Designing a minibinder against a methylated-DNA--protein-cysteine methyltransferase

An aspartate, lying in a loop between a phenylalanine and a leucine, marks our site on the methylated-DNA--protein-cysteine methyltransferase from Desulfobulbaceae. All structures and binding outcomes here are computed, and none has experimental support.

Target sequence: MKKHNNLTVTPLFSSKMSSPLGELTLITDNHTLVGINFPGDRARQDFAARATPIKAHTHHTPPLLCQAKTQLDEYFQGKRKIFDLPLRPQGTSFQQAVWACMQEIPFAETRSYGEIATALGNPNKARAVGGAANKNLLPIVIPCHRVIGSTGSLTGFAGGLHMKQFLLDMEKKIPHCIG

Starting binder: MFFFFKRLLRARKLASPKEKEEYDYAYSLLNRVYNRMREKGEKYAKKQMKKLKKELLKAKNIKEVIKILQKWFKKL

Backbone model:
Amino acid sequence: MKKHNNLTVTPLFSSKMSSPLGELTLITDNHTLVGINFPGDRARQDFAARATPIKAHTHHTPPLLCQAKTQLDEYFQGKRKIFDLPLRPQGTSFQQAVWACMQEIPFAETRSYGEIATALGNPNKARAVGGAANKNLLPIVIPCHRVIGSTGSLTGFAGGLHMKQFLLDMEKKIPHCIG
Amino acid sequence: MFFFFKRLLRARKLASPKEKEEYDYAYSLLNRVYNRMREKGEKYAKKQMKKLKKELLKAKNIKEVIKILQKWFKKL
Repeated sequence: MKKHNNLTVTPLFSSKMSSPLGELTLITDNHTLVGINFPGDRARQDFAARATPIKAHTHHTPPLLCQAKTQLDEYFQGKRKIFDLPLRPQGTSFQQAVWACMQEIPFAETRSYGEIATALGNPNKARAVGGAANKNLLPIVIPCHRVIGSTGSLTGFAGGLHMKQFLLDMEKKIPHCIG
Repeated sequence: MFFFFKRLLRARKLASPKEKEEYDYAYSLLNRVYNRMREKGEKYAKKQMKKLKKELLKAKNIKEVIKILQKWFKKL
């Protein structure tokens, strides 16, 4: 007998992968990638705790998690600049607009918080853009590390500024074209 | 490209719960279509996004938007 009793909760699953930034935790709802947690990211610990861990030895790892791990590995090896993953970042309309704008920033390029605010039609909201960037649950794939202060300063990142600096440096060292 | 994301988000706010799920799927699919275009080059992506925009403007509902995006996704 079917019951209509769980429309409010979508099951989440997690899996871990090694990276130059340490062990990452990837979180999926089986349809989209919904989170990437860095080591020591205590602010998102409750979200990750809702996910059921998938044991590494099982042969039933969701294809999406395999796809995400492969693409992230390729990114850290310098072989991938653009991700092809199904994403559904959840947040306020303003947050989602900021994240969409950040996704347009090309590999190895940066934008200021003010430039993002201007692109959104709200040039006076650079501080709010920074707040929205800080709430991004999908760092790397939604490239909040590519948003910096107008003077080049790094002002925040989910795993800490050293991880933000690492990502920026890595992207600068990888050739944009051959020729 | 941000313009299309903004339109989807605005329409989603007024949609029924069932329609909200369809808008969320369309958002994810549009993002993937755009990224596949960009993998082929930023100039190529700009040109292809113009063509996609023309098709999306003819769509009468979210289900037609999804069908257009699925077609583009498969060919890229």

The binder has 76 residues, so any higher number belongs to the target. Its first helix lies against the target's helical residues Gln96, Ala97, Ala100 and Leu120. Its second follows the target loop from Ile82 to Pro89, which holds that aspartate, Asp84. Each step mutates the best design so far, the incumbent.

Step 1. Carrying Lys13Gln, the binder is predicted to bind about as well as the incumbent. Lys13, in the first helix, only grazes the target's Ser93, whereas glutamine packs against it and forms a hydrogen bond. A bond that competes with water may gain little, and Lys13 stays.

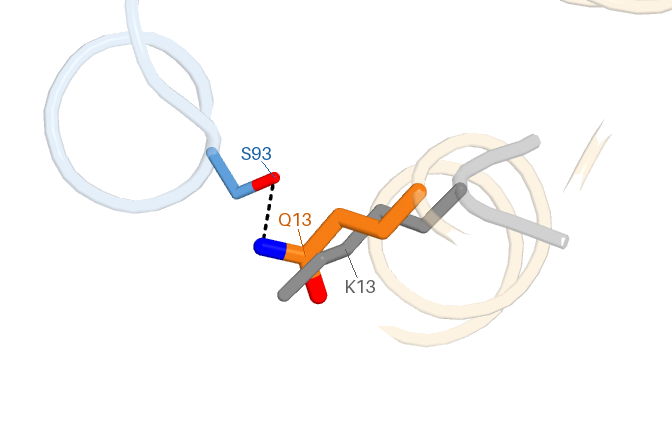
Lys13Gln beside Ser93, with the old side chain gray, the new one orange and target residues blue. Here and below, any dashes link polar atoms that lie close in one sampled model; the description keeps to bonds found in a majority of the models.

Step 2. The complex with the Tyr34Arg binder is predicted to be tighter than the incumbent's. Tyr34, in the second helix, hardly reaches the target's Glu104. Arginine forms a salt bridge with it and packs against Gln103, so reach and complementary charge probably both help. The mutation is kept.

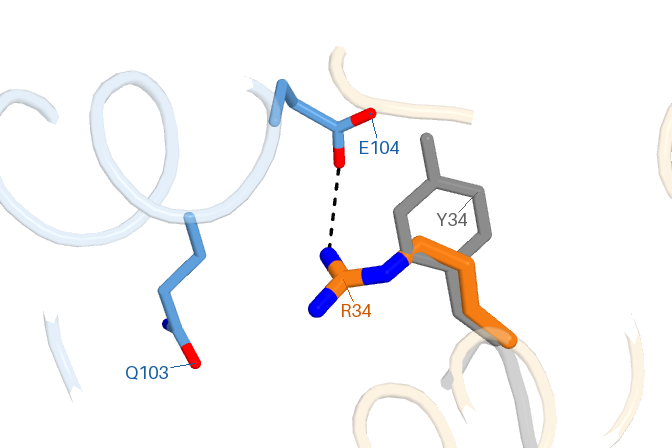
Tyr34Arg with the target's Gln103 and Glu104.

Step 3. Against the incumbent, Phe2Leu raises predicted affinity. Both side chains pack from the first helix onto the target's Ala100, Cys101 and Leu120, but leucine trades contact with Glu104 for Ala119. A smaller, branched side chain may fit this nonpolar patch better than a flat ring. Leu2 is carried forward.

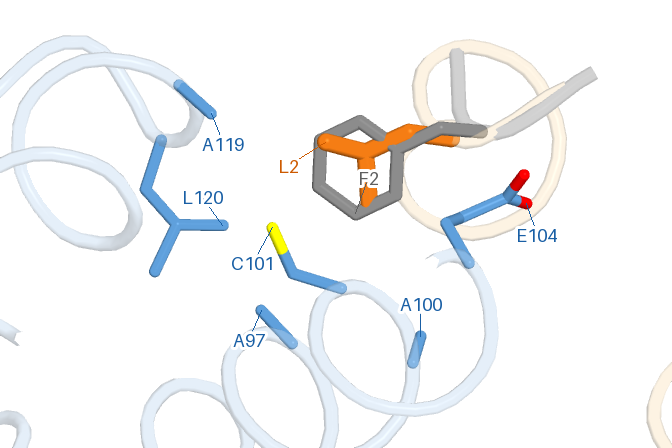
Phe2Leu among the target's Ala100, Cys101, Glu104, Ala119 and Leu120.

Step 4. The Leu2Val/Arg36His mutant is expected to bind far less avidly than the incumbent. It yields no reliable model of the complex. Valine may be too short for Leu2's patch, and the mostly neutral histidine is a poor substitute in Arg36's salt bridge to the target's Asp84. We cannot apportion the loss, and both are dropped.

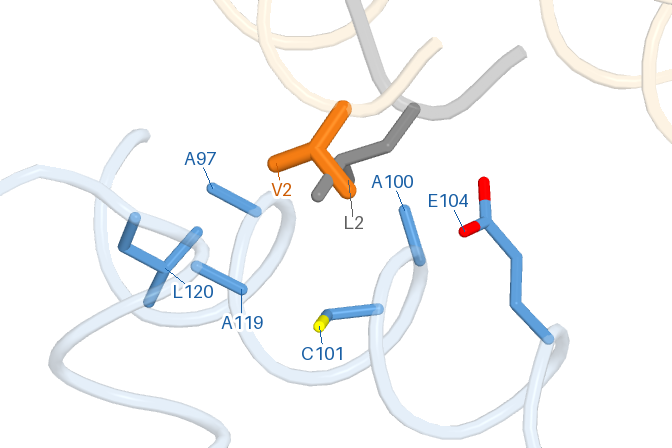
Leu2Val with the target's Ala100, Cys101, Ala119 and Leu120.

Step 5. Asn31Arg makes the binder looser in the prediction. Asn31, in the second helix, hydrogen-bonds to the target's Gln103. Arginine keeps that bond, packs on Gln103 and Leu87, and bonds to the Leu87 backbone. However, the binder's Asp24 and Tyr27 lose their packing on Arg88 and Pro89, suggesting that the extra bulk displaces its neighbors. Asn31 remains.

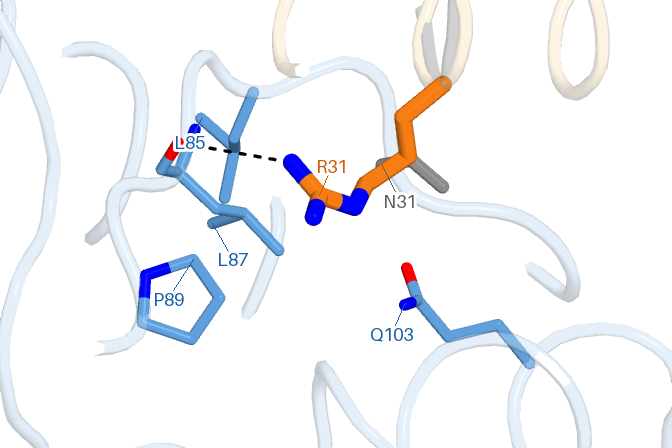
Asn31Arg with the target's Leu87, Pro89 and Gln103.

Step 6. As for Asp24Lys, the binder ends up with far worse predicted binding. Asp24, in the second helix, packs against the target's Arg88 and forms a salt bridge with it. The mutant cannot be placed with confidence, plausibly because lysine sets positive charge against positive charge. It is discarded.

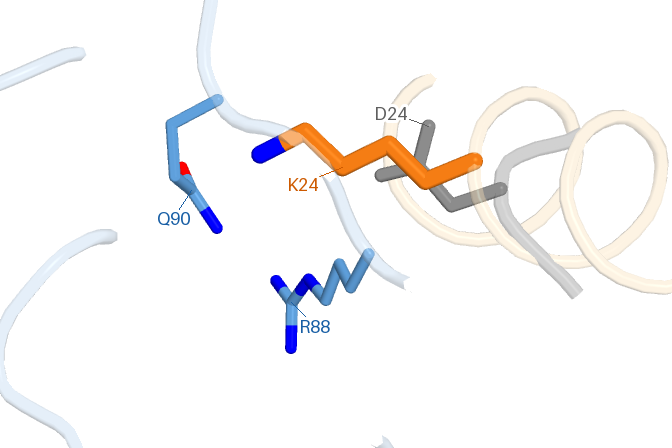
Asp24Lys near the target's Arg88 and Gln90.

Step 7. Carrying Arg32Pro, the binder is severely impaired in predicted binding. Arg32 forms a salt bridge with the target's Asp84 and lies across Leu85 and Pro86. No dependable pose emerges with proline, which lacks the charge and may also distort the second helix, having no backbone NH. The incumbent stands.

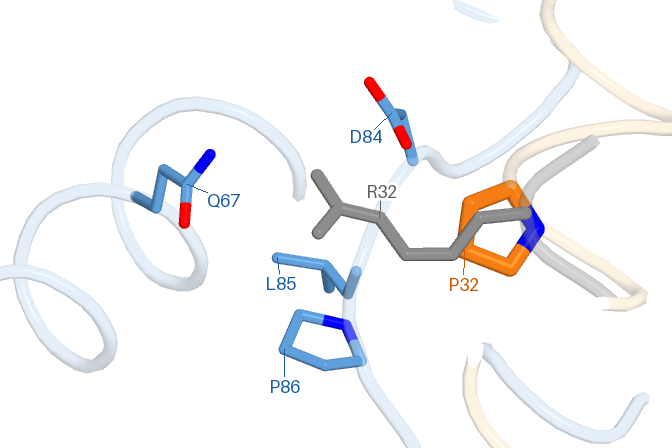
Arg32Pro, laid onto the earlier design's pose, with the target's Asp84, Leu85 and Pro86.

Step 8. The complex with the Arg36Tyr binder is expected to be far looser than the incumbent's. Arg36, one helical turn beyond Arg32, packs and pairs with the target's Asp84, while the tyrosine mutant has no trustworthy pose. This mutation comes alone, so it suggests that the positive charge matters, consistent with step 4. Arg36 is retained.

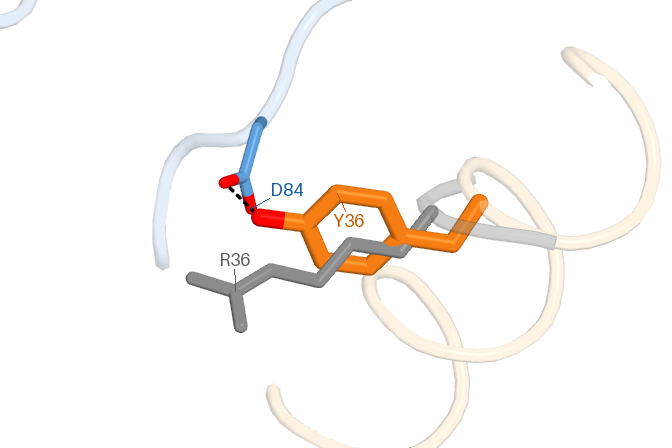
Arg36Tyr beside the target's Asp84.

Step 9. With the incumbent as baseline, Asp24Ser/Glu39Gln raises predicted affinity. Ser24 gives up the salt bridge and scarcely meets the target's Arg88, but the binder's Glu21 takes over the pairing. At the helix's other end, Glu39 only brushes Arg80 and Ile82, whereas Gln39 packs on Ile82 and bonds to its backbone. The amide, unlike a carboxylate, can donate a hydrogen bond, which may help. Neither mutation is isolated, and both are kept.

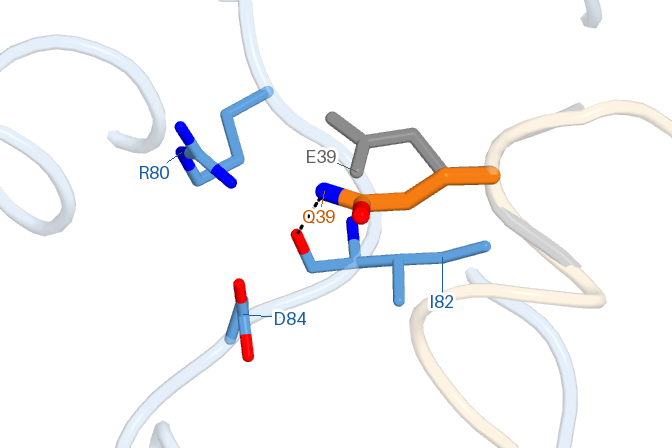
Glu39Gln with the target's Arg80, Ile82 and Asp84.

Step 10. The Asn31Arg mutant of this new incumbent is expected to bind much less avidly. Arginine again adds contacts with the target's Leu87 and Gln103, but now the binder's Arg12 sits close to the like-charged Arg88. Taken with step 5, this suggests that a long side chain here unsettles the surrounding interface. Asn31 stays.

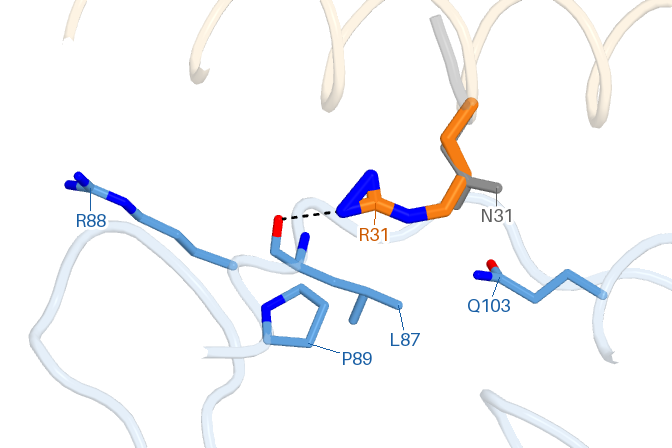
Asn31Arg with the target's Leu87, Arg88, Pro89 and Gln103.

Step 11. Met1Asn/Gly41His makes for a far looser binder in the model. Both positions lie outside the helices. Residue 1 skims the target's Glu104 before and after, and residue 41 makes no lasting contact in either form. The contacts do not explain the loss, and the pair is rejected.

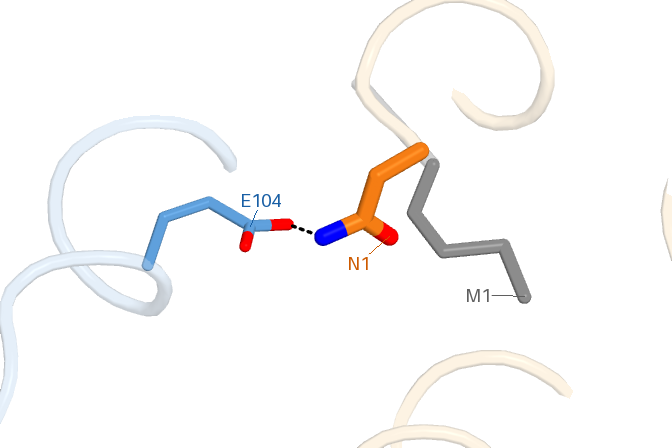
Met1Asn near the target's Glu104.

Step 12. As for Ser28Thr, the binder ends up binding better in the prediction. Threonine preserves serine's hydrogen bond from the second helix to the backbone of the target's Leu87 and adds packing on Pro86. Its extra methyl group probably supplies nonpolar contact without sacrificing the hydroxyl. Thr28 joins the incumbent.

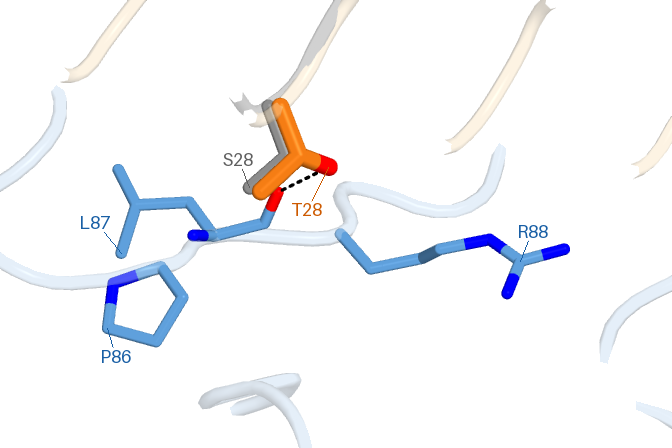
Ser28Thr with the target's Pro86, Leu87 and Arg88.

Step 13. Carrying Phe3Tyr/Ser24Glu, the binder is greatly impaired in predicted binding. Phe3, in the first helix, has no stable target contact, while tyrosine packs on Ala97 and Leu120. Meanwhile the binder's Leu2, Leu9 and Tyr27 lose contact with Cys101, Ala97 and Pro89, respectively. Glu24, like serine, only grazes Arg88. The binder appears to shift, though either mutation could be responsible, and neither is kept.

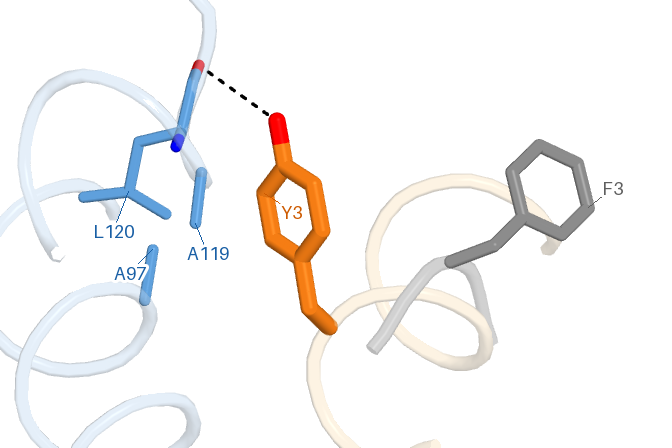
Phe3Tyr with the target's Ala97, Ala119 and Leu120, the old binder laid onto the new pose.

Step 14. The complex with the Arg34Phe binder is predicted to be looser than the incumbent's. In the current model, Arg34 only lightly touches the target's Ala100, Gln103 and Glu104. Phenylalanine packs on Glu104, and the binder's Met1 and Arg38 gain packing, but Gln39 loses its bond to Ile82. As with the original tyrosine, a neutral ring seems less suited to this acidic neighbor. Arg34 remains.

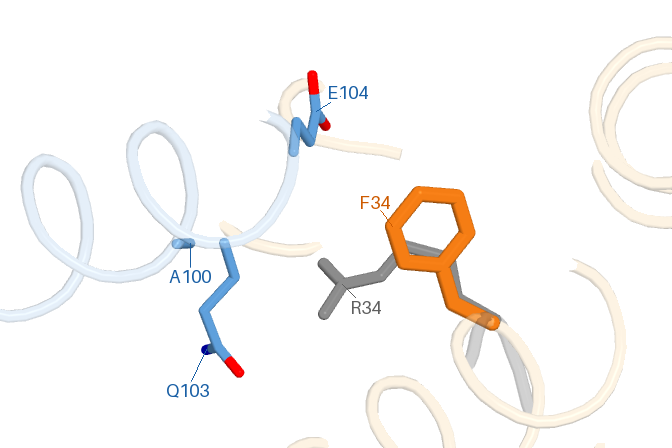
Arg34Phe with the target's Ala100, Gln103 and Glu104.

Step 15. Relative to the incumbent, Tyr27Leu raises predicted affinity. Tyr27, in the second helix, packs on the target's Pro89 and bonds to the Gln96 backbone, whereas leucine makes no persistent contact. Elsewhere, the binder's Arg34 gains a bond to the Ala100 backbone. Removing the ring may let the helix settle better, although local contacts alone do not explain the gain. Leu27 is kept.

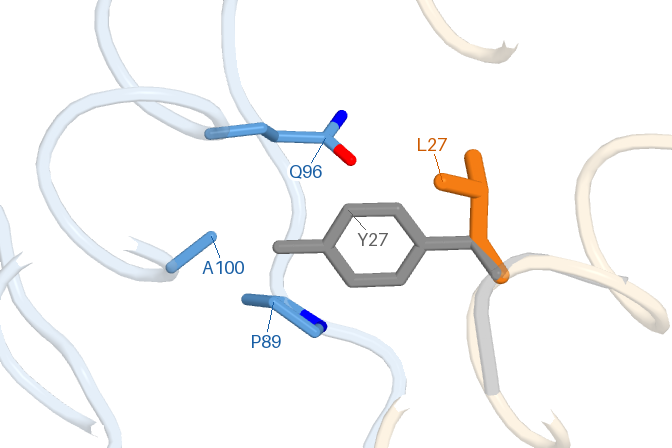
Tyr27Leu with the target's Pro89, Gln96 and Ala100.

The best design overall carries Phe2Leu/Asp24Ser/Tyr27Leu/Ser28Thr/Tyr34Arg/Glu39Gln. It is predicted to bind far better than the starting binder, with a confidently modelled interface.

Final binder: MLFFFKRLLRARKLASPKEKEEYSYALTLLNRVRNRMRQKGEKYAKKQMKKLKKELLKAKNIKEVIKILQKWFKKL

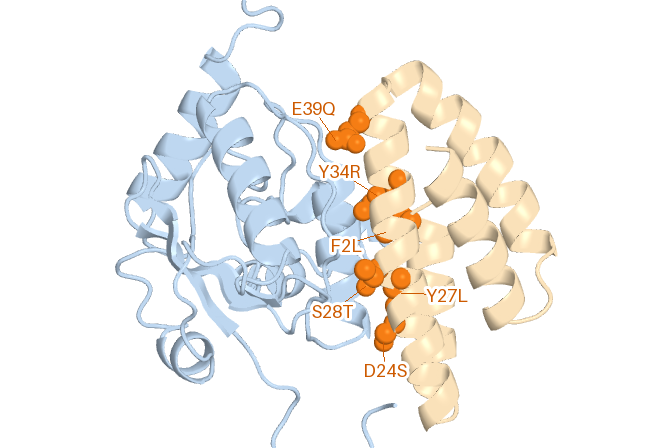
The final complex, target pale blue and binder pale orange, with side chains that differ from the start as orange spheres.

What does this target want? The predictions favor arginines at binder positions 32 and 36 for the target's Asp84, and at 34 for Glu104. They favor leucine at 2 on the patch of Ala100, Cys101 and Leu120, with the untested Phe5 and Leu9 packing nearby. Along the target loop, threonine at 28 combines packing with a backbone bond, and the amides of Asn35 and Gln39 also bond to the backbone. Position 31 prefers compact asparagine, facing Gln103, and 27 prefers leucine to tyrosine. Near the target's Arg88, serine at 24 is accepted, with Glu21 supplying the negative charge.

The predictions argue against lysine at 24, arginine at 31, proline at 32, and tyrosine or phenylalanine at 34, as well as tyrosine at 36. They also caution against judging a side chain by its own new contacts, since these can come with losses elsewhere in the interface.